The surface covered by this binder, on a DUF2867 domain-containing protein from Streptomyces, is a largely nonpolar patch where helices meet strands and neighbouring loops. The binder is a 116-residue nanobody (VHH). All structures and effects on binding described here are computed, not measured.

Target sequence: MDATEIPTLPFIDEHTTTVEANAAAVWRELDALMHGARGFRVAVSTPGHELALVGHHPFSTYALIFHLDEATSGHTRLTAQTRARFPGRAGTLYRRLVIGTGGHALVVRHMLRRVRKRAPQGRGELRDQPPPTCRQSTT

Starting nanobody: EVQLQASGGGLVQAGGSLRLSCAASRSLSIGYPMGWYRQAPGKQRELVASILGEIYTNYPDSVKGRFAISRDNAENTVYLQMNSLKPEDTAVYYCNTYFGLFGEFWGQGTQVTVSS

Backbone model:
Amino acid sequence: MDATEIPTLPFIDEHTTTVEANAAAVWRELDALMHGARGFRVAVSTPGHELALVGHHPFSTYALIFHLDEATSGHTRLTAQTRARFPGRAGTLYRRLVIGTGGHALVVRHMLRRVRKRAPQGRGELRDQPPPTCRQSTT
Amino acid sequence: EVQLQASGGGLVQAGGSLRLSCAASRSLSIGYPMGWYRQAPGKQRELVASILGEIYTNYPDSVKGRFAISRDNAENTVYLQMNSLKPEDTAVYYCNTYFGLFGEFWGQGTQVTVSS
């Protein structure tokens, strides 16, 4: 599957987190995390902006798309989008077990948490801010 | 994170049998997809068995009828029963799980050697 075929996969979900680091630091940690994970092939790699990975196994064909947007205060908004298809009866059961139970969302949130914890520039500077701080802005 | 440990490999005569085991370091949900792959020297890793739930199994023609995958969710263990072994089955055998949609986790391999 090439990058132009990713939009043909059905949308599954999207998760967003804010990382207390600039986009370069977030990219470095994201790239390190994903190069250590098997089952993916890189389809798009635009450092500091977008990392799209694709893969398949007997129960699904899928894409995981990361977007990085550097915010005004040196924070980076990291978004992970999942697109996938689930062929046949086995694919349908797999979708229920992985998506329907919430297991997939937990895995993606774990990935995002790892990037948030490991990005070097964000570790100490904003620890005093409450987690999930909302400053009256909405997305 | 999930750590997988494959075991049960060894040396066996052609026509013999072996049972491989793959244990997970933590409990996996009943029905999580698990698979066995093998890699012979100089060849690419190939699927030899997969299981989803307790009844959705898949085998390539090269092993169909000779290999059987099963699971014991109480022990967090997946098994590969290999019967009627041939010298061409000689390889390092690996287990994996598709934890989440795409988070593959691979165990350490176990060597299977089938002598003529």
């Amino acid at each position: 599957m090439d990058a132009t075929e990713i939009p043909t996969l059905p949308f599954i979900d999207e998760h967003t987190t804010t990382v207390e680091a600039n986009a370069a630091a977030v990219w470095r940690e994201l790239d390190a995390l994903m190069h250590g994970a098997r089952g993916f092939r890189v389809a798009v790699s635009t450092p500091g902006h977008e990392l799209a990975l694709v893969g398949h196994h007997p129960f699904s064909t899928y894409a995981l798309i990361f977007h990085l947007d550097e915010a005004t205060s040196g924070h980076t908004r990291l978004t992970a989008q999942t697109r996938a298809r689930f062929p046949g009866r086995a694919g349908t059961l797999y979708r229920r077990l992985v998506i329907g139970t919430g297991g997939h969302a937990l895995v993606v949130r774990h990935m995002l948490r790892r990037v948030r914890k490991r990005a070097p520039q964000g570790r100490g500077e904003l620890r005093d801010q409450p987690p999930p701080t909302c400053r009256q802005s909405t997305t | 994170e999930v750590q997988l440990q494959a075991s049960g490999g060894g040396l066996v005569q052609a026509g013999g049998s072996l049972r491989l085991s793959c244990a997970a370091s933590r409990s996996l949900s009943i029905g999580y997809p698990m698979g066995w792959y093998r890699q012979a020297p100089g060849k690419q890793r190939e699927l030899v068995a997969s299981i989803l739930g307790e009844i959705y199994t898949n085998y390539p023609d090269s092993v169909k009828g000779r290999f059987a995958i099963s699971r014991d969710n109480a022990e967090n263990t997946v098994y590969l029963q290999m019967n009627s072994l041939k010298p061409e089955d000689t390889a390092v055998y690996y287990c994996n799980t598709y934890f989440g949609l795409f988070g593959e986790f691979w165990g350490q391999g176990t060597q299977v050697t089938v002598s003529s």

Numbering runs sequentially along each chain and follows no antibody scheme. Each round mutates the template, the best design so far, and is compared with it. Mutated residues always belong to the binder, and the residues they contact belong to the target.

Round 1 introduces p.Leu52Tyr + p.Tyr98Phe + p.Phe102Ile. Leu52 in CDR2 lies against target Phe59, Ala90, Leu93 and Tyr94. In CDR3, Tyr98 meets target His57 and Phe59, while Phe102 sits among target Phe40, Tyr62, Leu64, His104 and Met111. Following these mutations, the binder is predicted to bind less tightly. No reliable pose emerges, but crowding at position 52 or loss of the ring at 102 could disturb the packing.

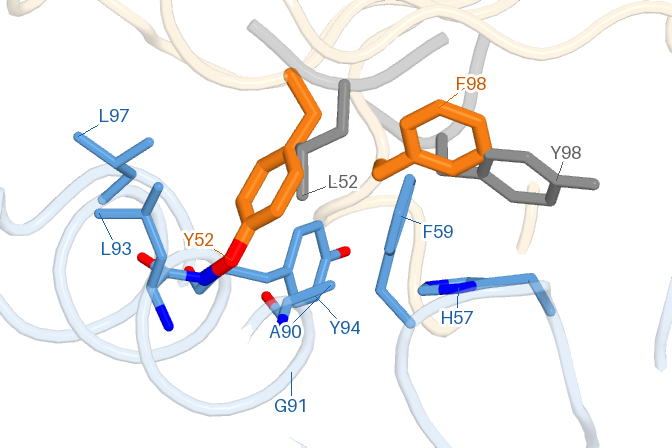
Binder p.Leu52Tyr + p.Tyr98Phe near target His57, Phe59 and Tyr94, with old side chains gray, new ones orange and target residues blue. Throughout, dashed lines are the polar contacts of just the one model drawn; a bond that most other predictions lack is treated as absent in the text.

Round 2 tests p.Ser50Arg + p.Gly100Arg + p.Phe102Gly. Ser50 in CDR2 grazes target Pro58 and Phe59, the Gly100 backbone hydrogen-bonds to target Tyr94, and Phe102 occupies the pocket around target Leu64. Here the mutations lower predicted binding. The binder's placement is uncertain; glycine probably leaves the pocket empty, and the arginines bring bulky charges to a nonpolar surface.

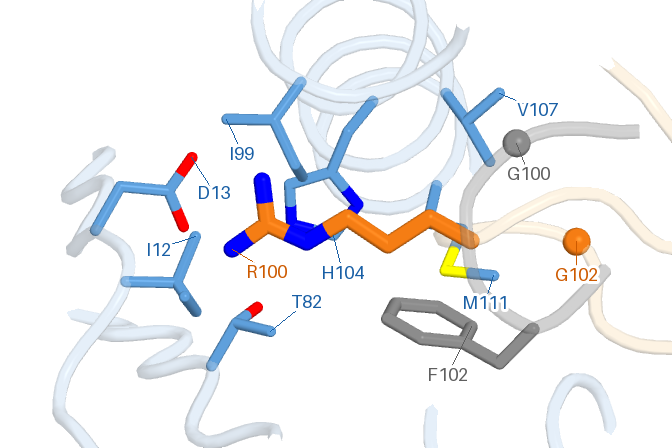
Binder p.Phe102Gly + p.Gly100Arg, overlaid on the template pose, with target His104, Val107 and Met111.

Round 3 makes p.Ile30Trp + p.Pro33Arg + p.Phe99Val. In CDR1, Ile30 brushes target Leu97 and Pro33 rests on target Tyr94; Phe99 in CDR3 contacts target Val107. The model's output for this set is impaired binding. The new contacts cannot be assigned, although arginine seems a poor substitute for a compact proline against an aromatic ring.

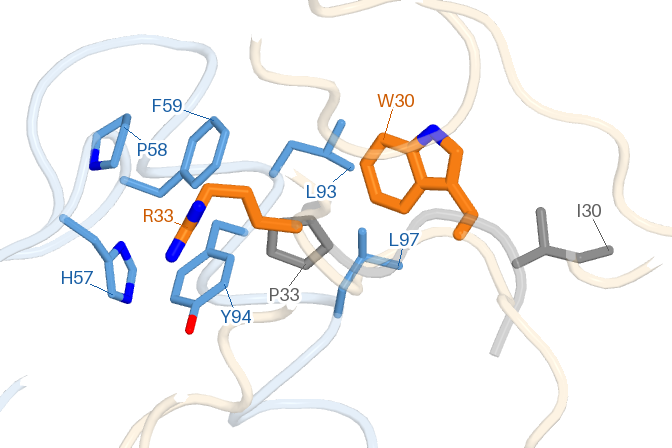
Binder p.Ile30Trp + p.Pro33Arg, overlaid on the template pose, with target Phe59, Tyr94 and Leu97.

Round 4 combines p.Gly31Leu + p.Tyr32Gln + p.Leu52Asn. Gly31 and Tyr32 in CDR1 only skim target Leu97, whereas Leu52 bridges target Phe59 and the helix bearing Tyr94. The variant shows reduced binding in the prediction, with no well-defined pose. Placing a polar amide in the nonpolar seat of Leu52 is a plausible cause.

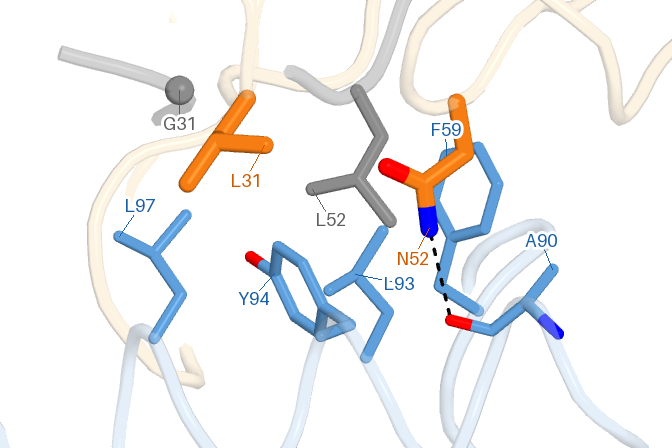
Binder p.Leu52Asn + p.Gly31Leu with target Phe59, Tyr94 and Leu97.

Round 5 applies p.Ser50Asp + p.Leu52Arg + p.Phe99Tyr. Ser50 and Leu52 both border target Phe59, and Phe99 leans on target Val107. With these mutations, the binder is expected to hold the target less tightly. Its position is unresolved, but burying charges beside target Phe59 would probably cost more in lost hydration than it returns.

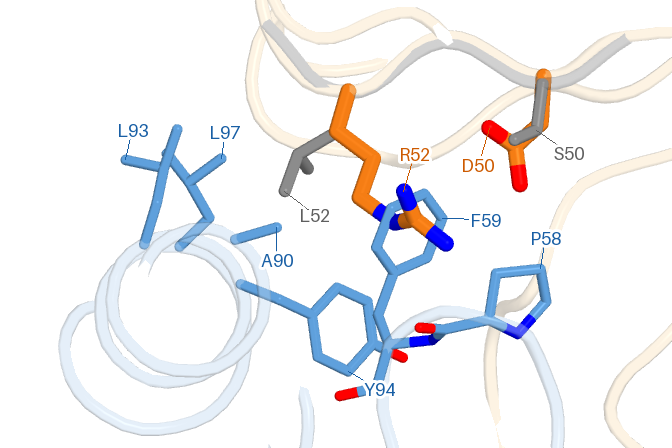
Binder p.Leu52Arg + p.Ser50Asp, overlaid on the template pose, with target Pro58, Phe59 and Leu93.

Round 6 introduces p.Ile30Ser + p.Pro33Val + p.Phe99Asp, at residues that lie next to target Leu97, Tyr94 and Val107, respectively. Here the set lowers computed binding. No dependable complex results; aspartate is unlikely to replace the nonpolar contact of Phe99, and removing proline may loosen CDR1.

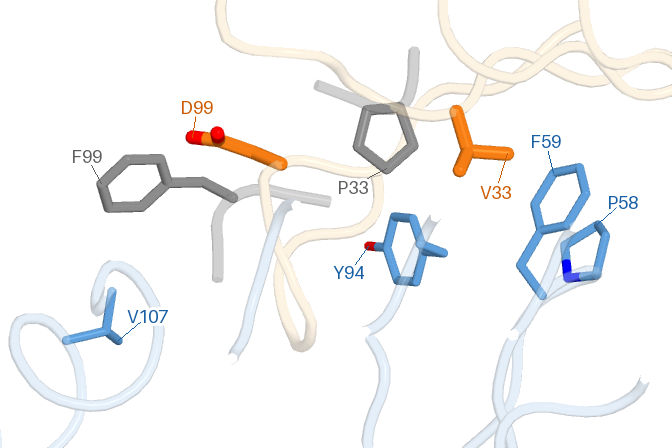
Binder p.Pro33Val + p.Phe99Asp with target Phe59, Tyr94 and Val107.

Round 7 tests p.Tyr56Ala + p.Tyr98Phe + p.Phe102Glu. Tyr56 in CDR2 covers target Ala90 and Leu93, Tyr98 adjoins target His57, and Phe102 fills the pocket. The modelled result is impaired binding. The geometry is uncertain, but alanine presumably uncovers the helix, while glutamate offers a charge to a hydrophobic recess.

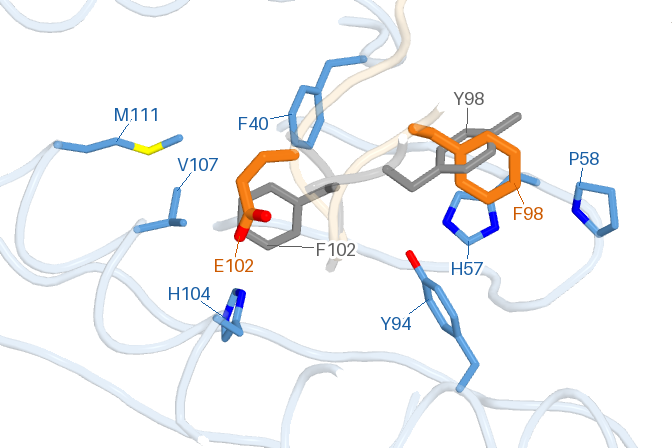
Binder p.Phe102Glu + p.Tyr98Phe with target Phe40, His57 and Met111.

Round 8 makes p.Glu54Asn + p.Leu101Pro + p.Gly103Leu. Glu54 in CDR2 and Gly103 in CDR3 have no persistent contacts. Leu101 touches target Tyr62, Phe86, Tyr94 and His104, and its backbone hydrogen-bonds to target His57 and Tyr94. The variant shows greatly improved predicted binding and becomes the template.

The pose shifts: Pro101 lies against target Tyr62, Leu64 and His104, Leu103 reaches target Val107, and Asn54 remains free of steady contacts. Binder Ile30 settles on target Leu97, Phe99 moves from target Val107 to Val98, and Phe102 exchanges target Phe40 for Met34. Binder Arg45 also no longer sits near the like-charged target Arg38. A stiffer CDR3, added nonpolar contact and reduced repulsion may all contribute, though no single mutation can be credited.

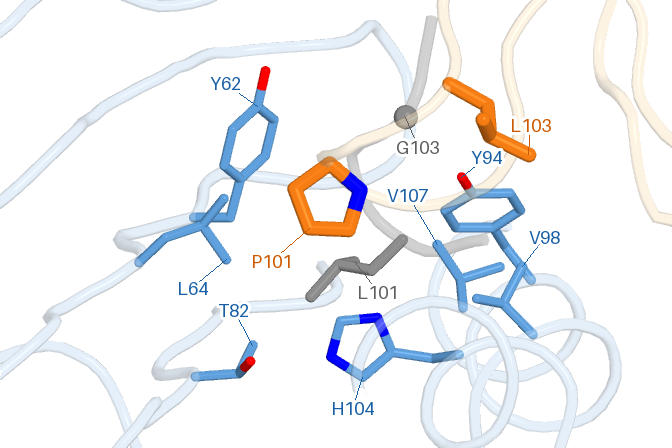
Binder p.Leu101Pro + p.Gly103Leu with target Tyr62, Leu64, His104 and Val107.

Round 9 applies p.Ile30Leu + p.Tyr98Leu + p.Glu104Tyr. Ile30 contacts target Leu97, Tyr98 meets target His57, Pro58 and Tyr94, and Glu104 in CDR3 hydrogen-bonds to target His57. Following these mutations, the binder is predicted to bind less tightly. In a shifted pose, Leu30 hardly reaches target Leu97, while Leu98 touches target His57 and Phe59 and makes backbone hydrogen bonds to His57 and Tyr94. Tyr104 turns to target Leu33, Gly36 and Ala37. Losing the glutamate's hydrogen bond, along with packing by binder Pro33, Ser50 and Pro101, may outweigh the new contacts.

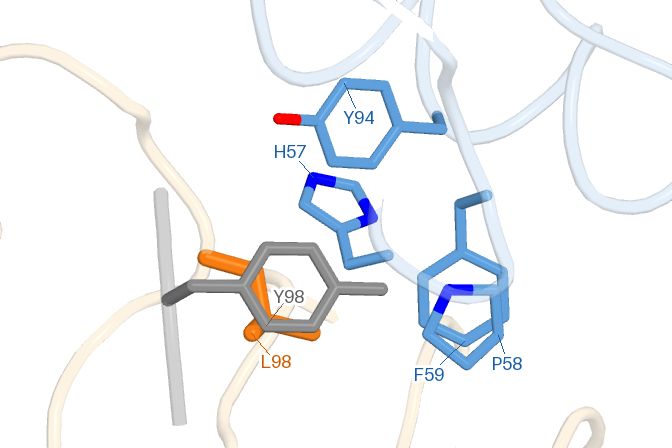
Binder p.Tyr98Leu with target His57, Pro58, Phe59 and Tyr94.

Round 10 combines p.Ser50His + p.Leu52Ala + p.Phe99Tyr. Ser50 now sits against target Pro58 and Phe59, Leu52 keeps its seat beside Phe59, and Phe99 covers target Val98 and Gly103. Here the mutations sharply lower predicted binding. No clear pose is available, but histidine may crowd the target loop while alanine leaves a gap next to it.

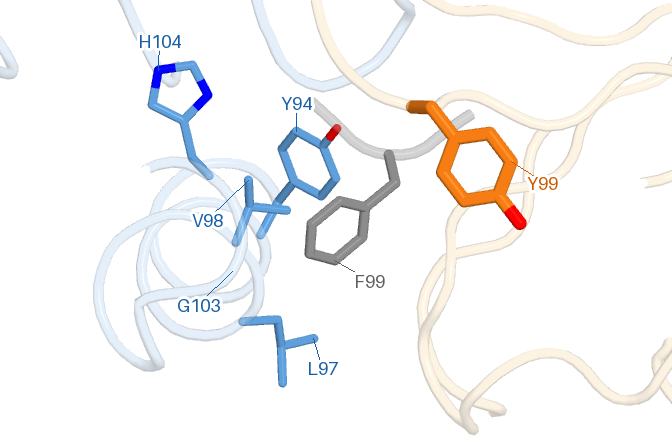
Binder p.Phe99Tyr, overlaid on the template pose, with target Val98, Gly103 and His104.

Round 11 introduces p.Leu52Phe + p.Phe99Asp + p.Glu104Asn, replacing residues that engage target Phe59, Val98 and His57, respectively. The model's output is severely impaired binding, without a trustworthy pose. Aspartate against nonpolar surface is a likely liability, and phenylalanine may not fit the space that leucine occupies.

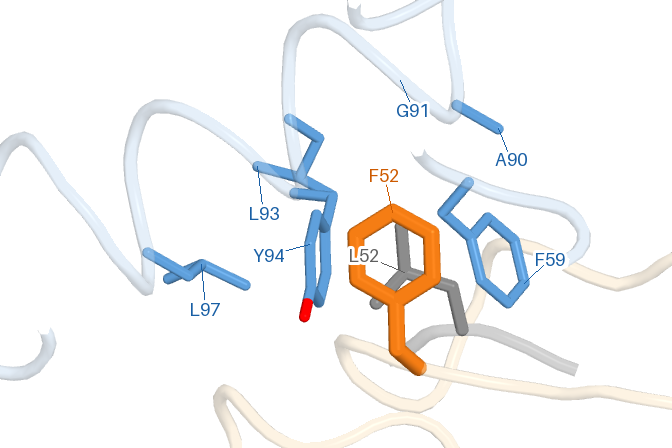
Binder p.Leu52Phe with target Phe59, Ala90, Leu93 and Tyr94.

Round 12 tests p.Tyr56Arg + p.Gly100Ser + p.Pro101Glu. Tyr56 lies along target Arg89, Ala90 and Leu93, the Gly100 backbone bonds to target Tyr94, and Pro101 meets target Tyr62, Leu64 and His104. The variant shows much reduced computed binding. Its contacts are unresolved; the new arginine could repel target Arg89, and glutamate sacrifices both the rigidity and the nonpolar ring of proline.

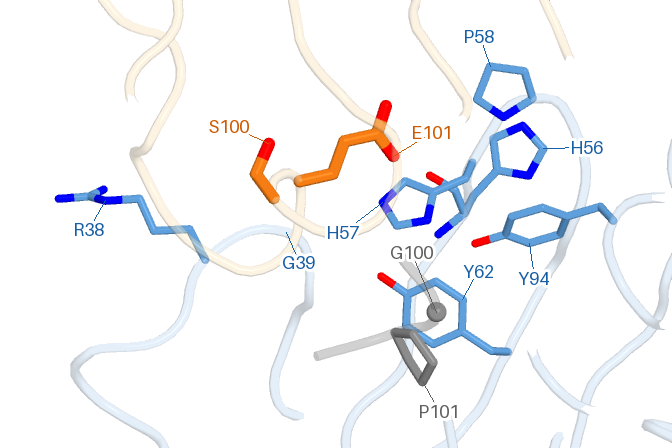
Binder p.Pro101Glu + p.Gly100Ser, overlaid on the template pose, with target His57, Tyr62 and Tyr94.

Round 13 makes p.Ile30Tyr + p.Leu52Asp + p.Phe102Ile. Ile30 rests on target Leu97 and Leu52 on the same helix, while Phe102 is enclosed by target Met34, Leu64, Phe66, His104, Val107, Val108 and Met111. After these mutations, the binder is expected to bind far less tightly. It cannot be placed with confidence, possibly because a charge at 52 and a smaller side chain at 102 undermine CDR2 and CDR3 together.

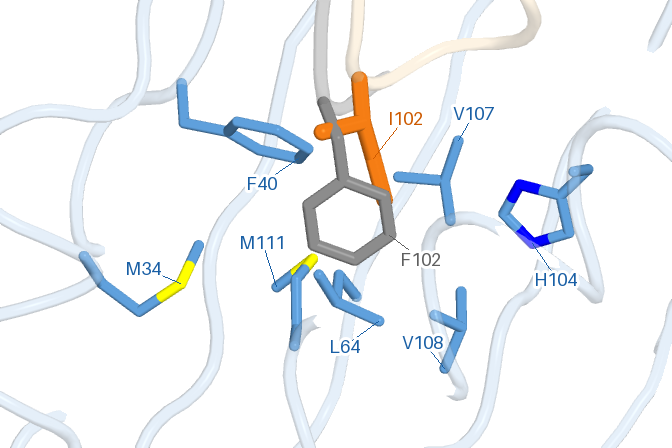
Binder p.Phe102Ile with target Met34, Leu64, Val107 and Met111.

Round 14 applies p.Ser50Pro + p.Ile51Glu + p.Phe102Met. Ser50 contacts target Pro58 and Phe59, Ile51 just reaches Phe59, and Phe102 occupies the pocket. Here the set strongly lowers modelled binding. No settled pose is found; proline and glutamate may distort the base of CDR2, and flexible methionine may fill the pocket less well than a ring.

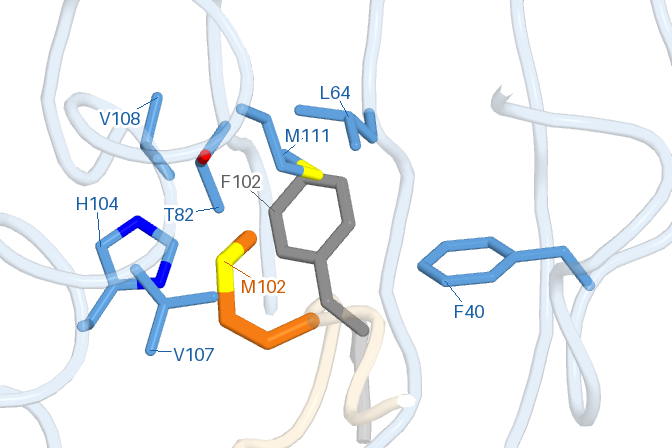
Binder p.Phe102Met with target Leu64, His104 and Met111.

Round 15 combines p.Phe99Leu + p.Gly100Lys + p.Phe102Asn, all in CDR3, where the original residues engage target Val98, Tyr94 and the pocket, respectively. The computed outcome is heavily impaired binding. The arrangement is uncertain, but removing aromatic rings while adding polar groups probably mismatches this hydrophobic site.

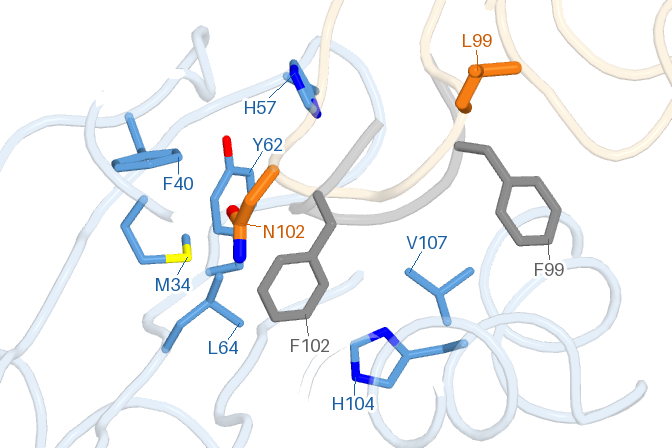
Binder p.Phe102Asn + p.Phe99Leu, overlaid on the template pose, with target Tyr62, Leu64 and Val107.

Round 16 introduces p.Gly31Ser + p.Gly100Val + p.Phe102Trp. Gly31 skims target Tyr94, Leu97 and Val98, Gly100 offers a backbone hydrogen bond to target Tyr94, and Phe102 sits in the pocket. The variant shows improved predicted binding and becomes the template.

Ser31 remains peripheral, Val100 lies against target His104 and Val107, and Trp102 contacts target Tyr62, Leu64, Val107 and Met111. The backbone of binder Phe99 takes over the bond to target Tyr94, and that of Pro101 bonds to target His57, although some packing is lost, including that of Leu52 on target Ala90. The gain plausibly reflects valine covering helix surface that glycine cannot, but the mutations are not tested separately.

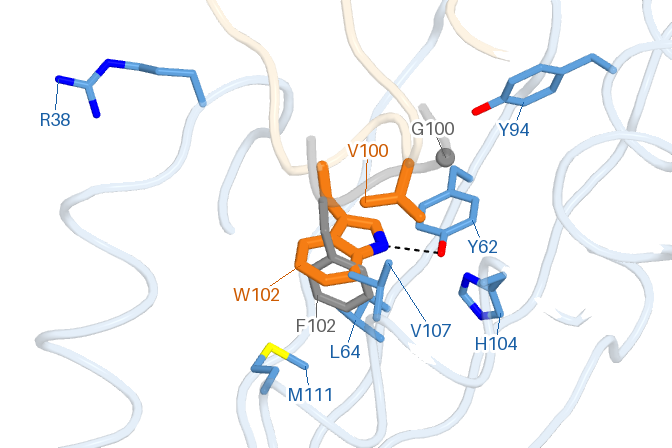
Binder p.Phe102Trp + p.Gly100Val with target Tyr62, Leu64, His104 and Val107.

Round 17 tests p.Ser50Leu + p.Tyr56Asp + p.Pro101Trp. Ser50 adjoins target Pro58 and Phe59, Tyr56 covers target Arg89, Ala90 and Leu93, and Pro101 fits against target His57 and Tyr62. Following these mutations, the binder is predicted to bind far less tightly. With no reliable pose, overfilling at 50 and 101 and lost aromatic cover at 56 remain possible explanations.

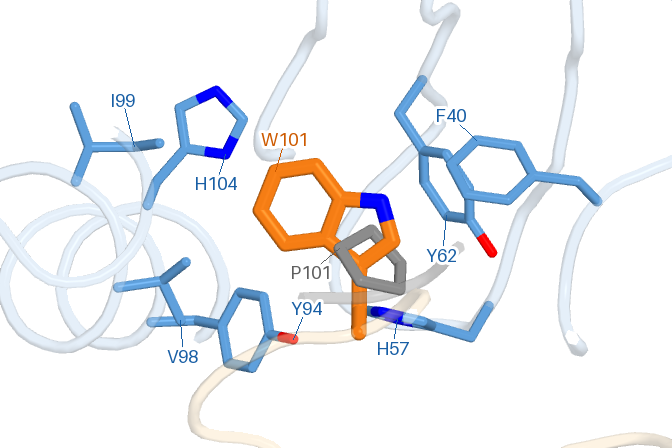
Binder p.Pro101Trp with target His57, Tyr62 and Tyr94.

Round 18 makes p.Ile30Ala + p.Ile55Val + p.Trp102Phe. Ile30 only brushes target Leu97 in this template, Ile55 in CDR2 has no persistent contact, and Trp102 fills the pocket. Here the mutations keep predicted binding about steady, and the template is retained. Ala30 and Val55 stay marginal, while Phe102 keeps the partners of tryptophan and adds target His104. Binder Ser31 gains contact with target Leu97, and Leu103 loses target Ala37. Either ring therefore seems adequate, which suggests that tryptophan is not the main source of the gain in round 16.

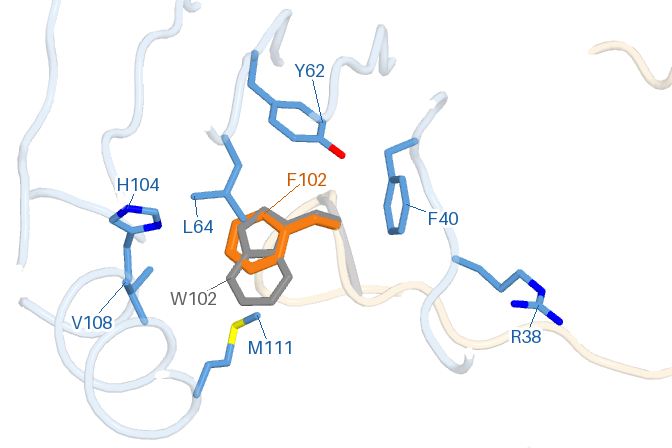
Binder p.Trp102Phe with target Tyr62, Leu64, His104 and Met111.

The best design overall comes from round 16 and carries p.Gly31Ser + p.Glu54Asn + p.Gly100Val + p.Leu101Pro + p.Phe102Trp + p.Gly103Leu. Its interface is modelled with confidence, and it is predicted to bind far better than the starting nanobody.

Final sequence: EVQLQASGGGLVQAGGSLRLSCAASRSLSISYPMGWYRQAPGKQRELVASILGNIYTNYPDSVKGRFAISRDNAENTVYLQMNSLKPEDTAVYYCNTYFVPWLEFWGQGTQVTVSS

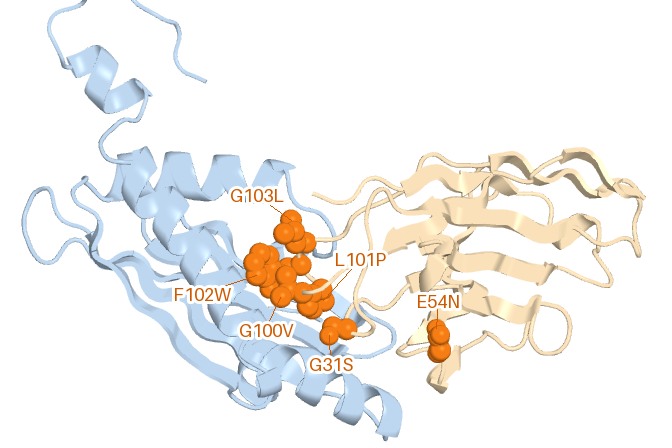
The whole final complex, with the target pale blue, the binder pale orange and side chains that differ from the start as orange spheres.

The predictions favor a binder whose CDR3 presents a continuous nonpolar stretch: phenylalanine at 99, valine at 100, proline at 101, phenylalanine or tryptophan at 102, and leucine at 103. The ring at 102 fills the pocket lined by target Tyr62, Leu64, Val107 and Met111. Hydrogen bonds appear to position this stretch, linking the backbone of binder Phe99 to target Tyr94, binder Pro101 and Glu104 to target His57, and the backbones of binder Leu103 and Glu104 to that of target Arg38. Around target Phe59 and the Tyr94 helix, the favored binder keeps Pro33, a small Ser50, an aliphatic Leu52 and aromatic Tyr56 and Tyr98, while positions 30 and 55 appear to tolerate smaller side chains.

Because the mutations come in sets, each positional preference is an inference. Taken together, the predictions disfavor replacing binder Leu52 or Phe99, enlarging Ser50, placing a non-aromatic residue at 102, or introducing charge at 50, 52, 56 or 99 through 102.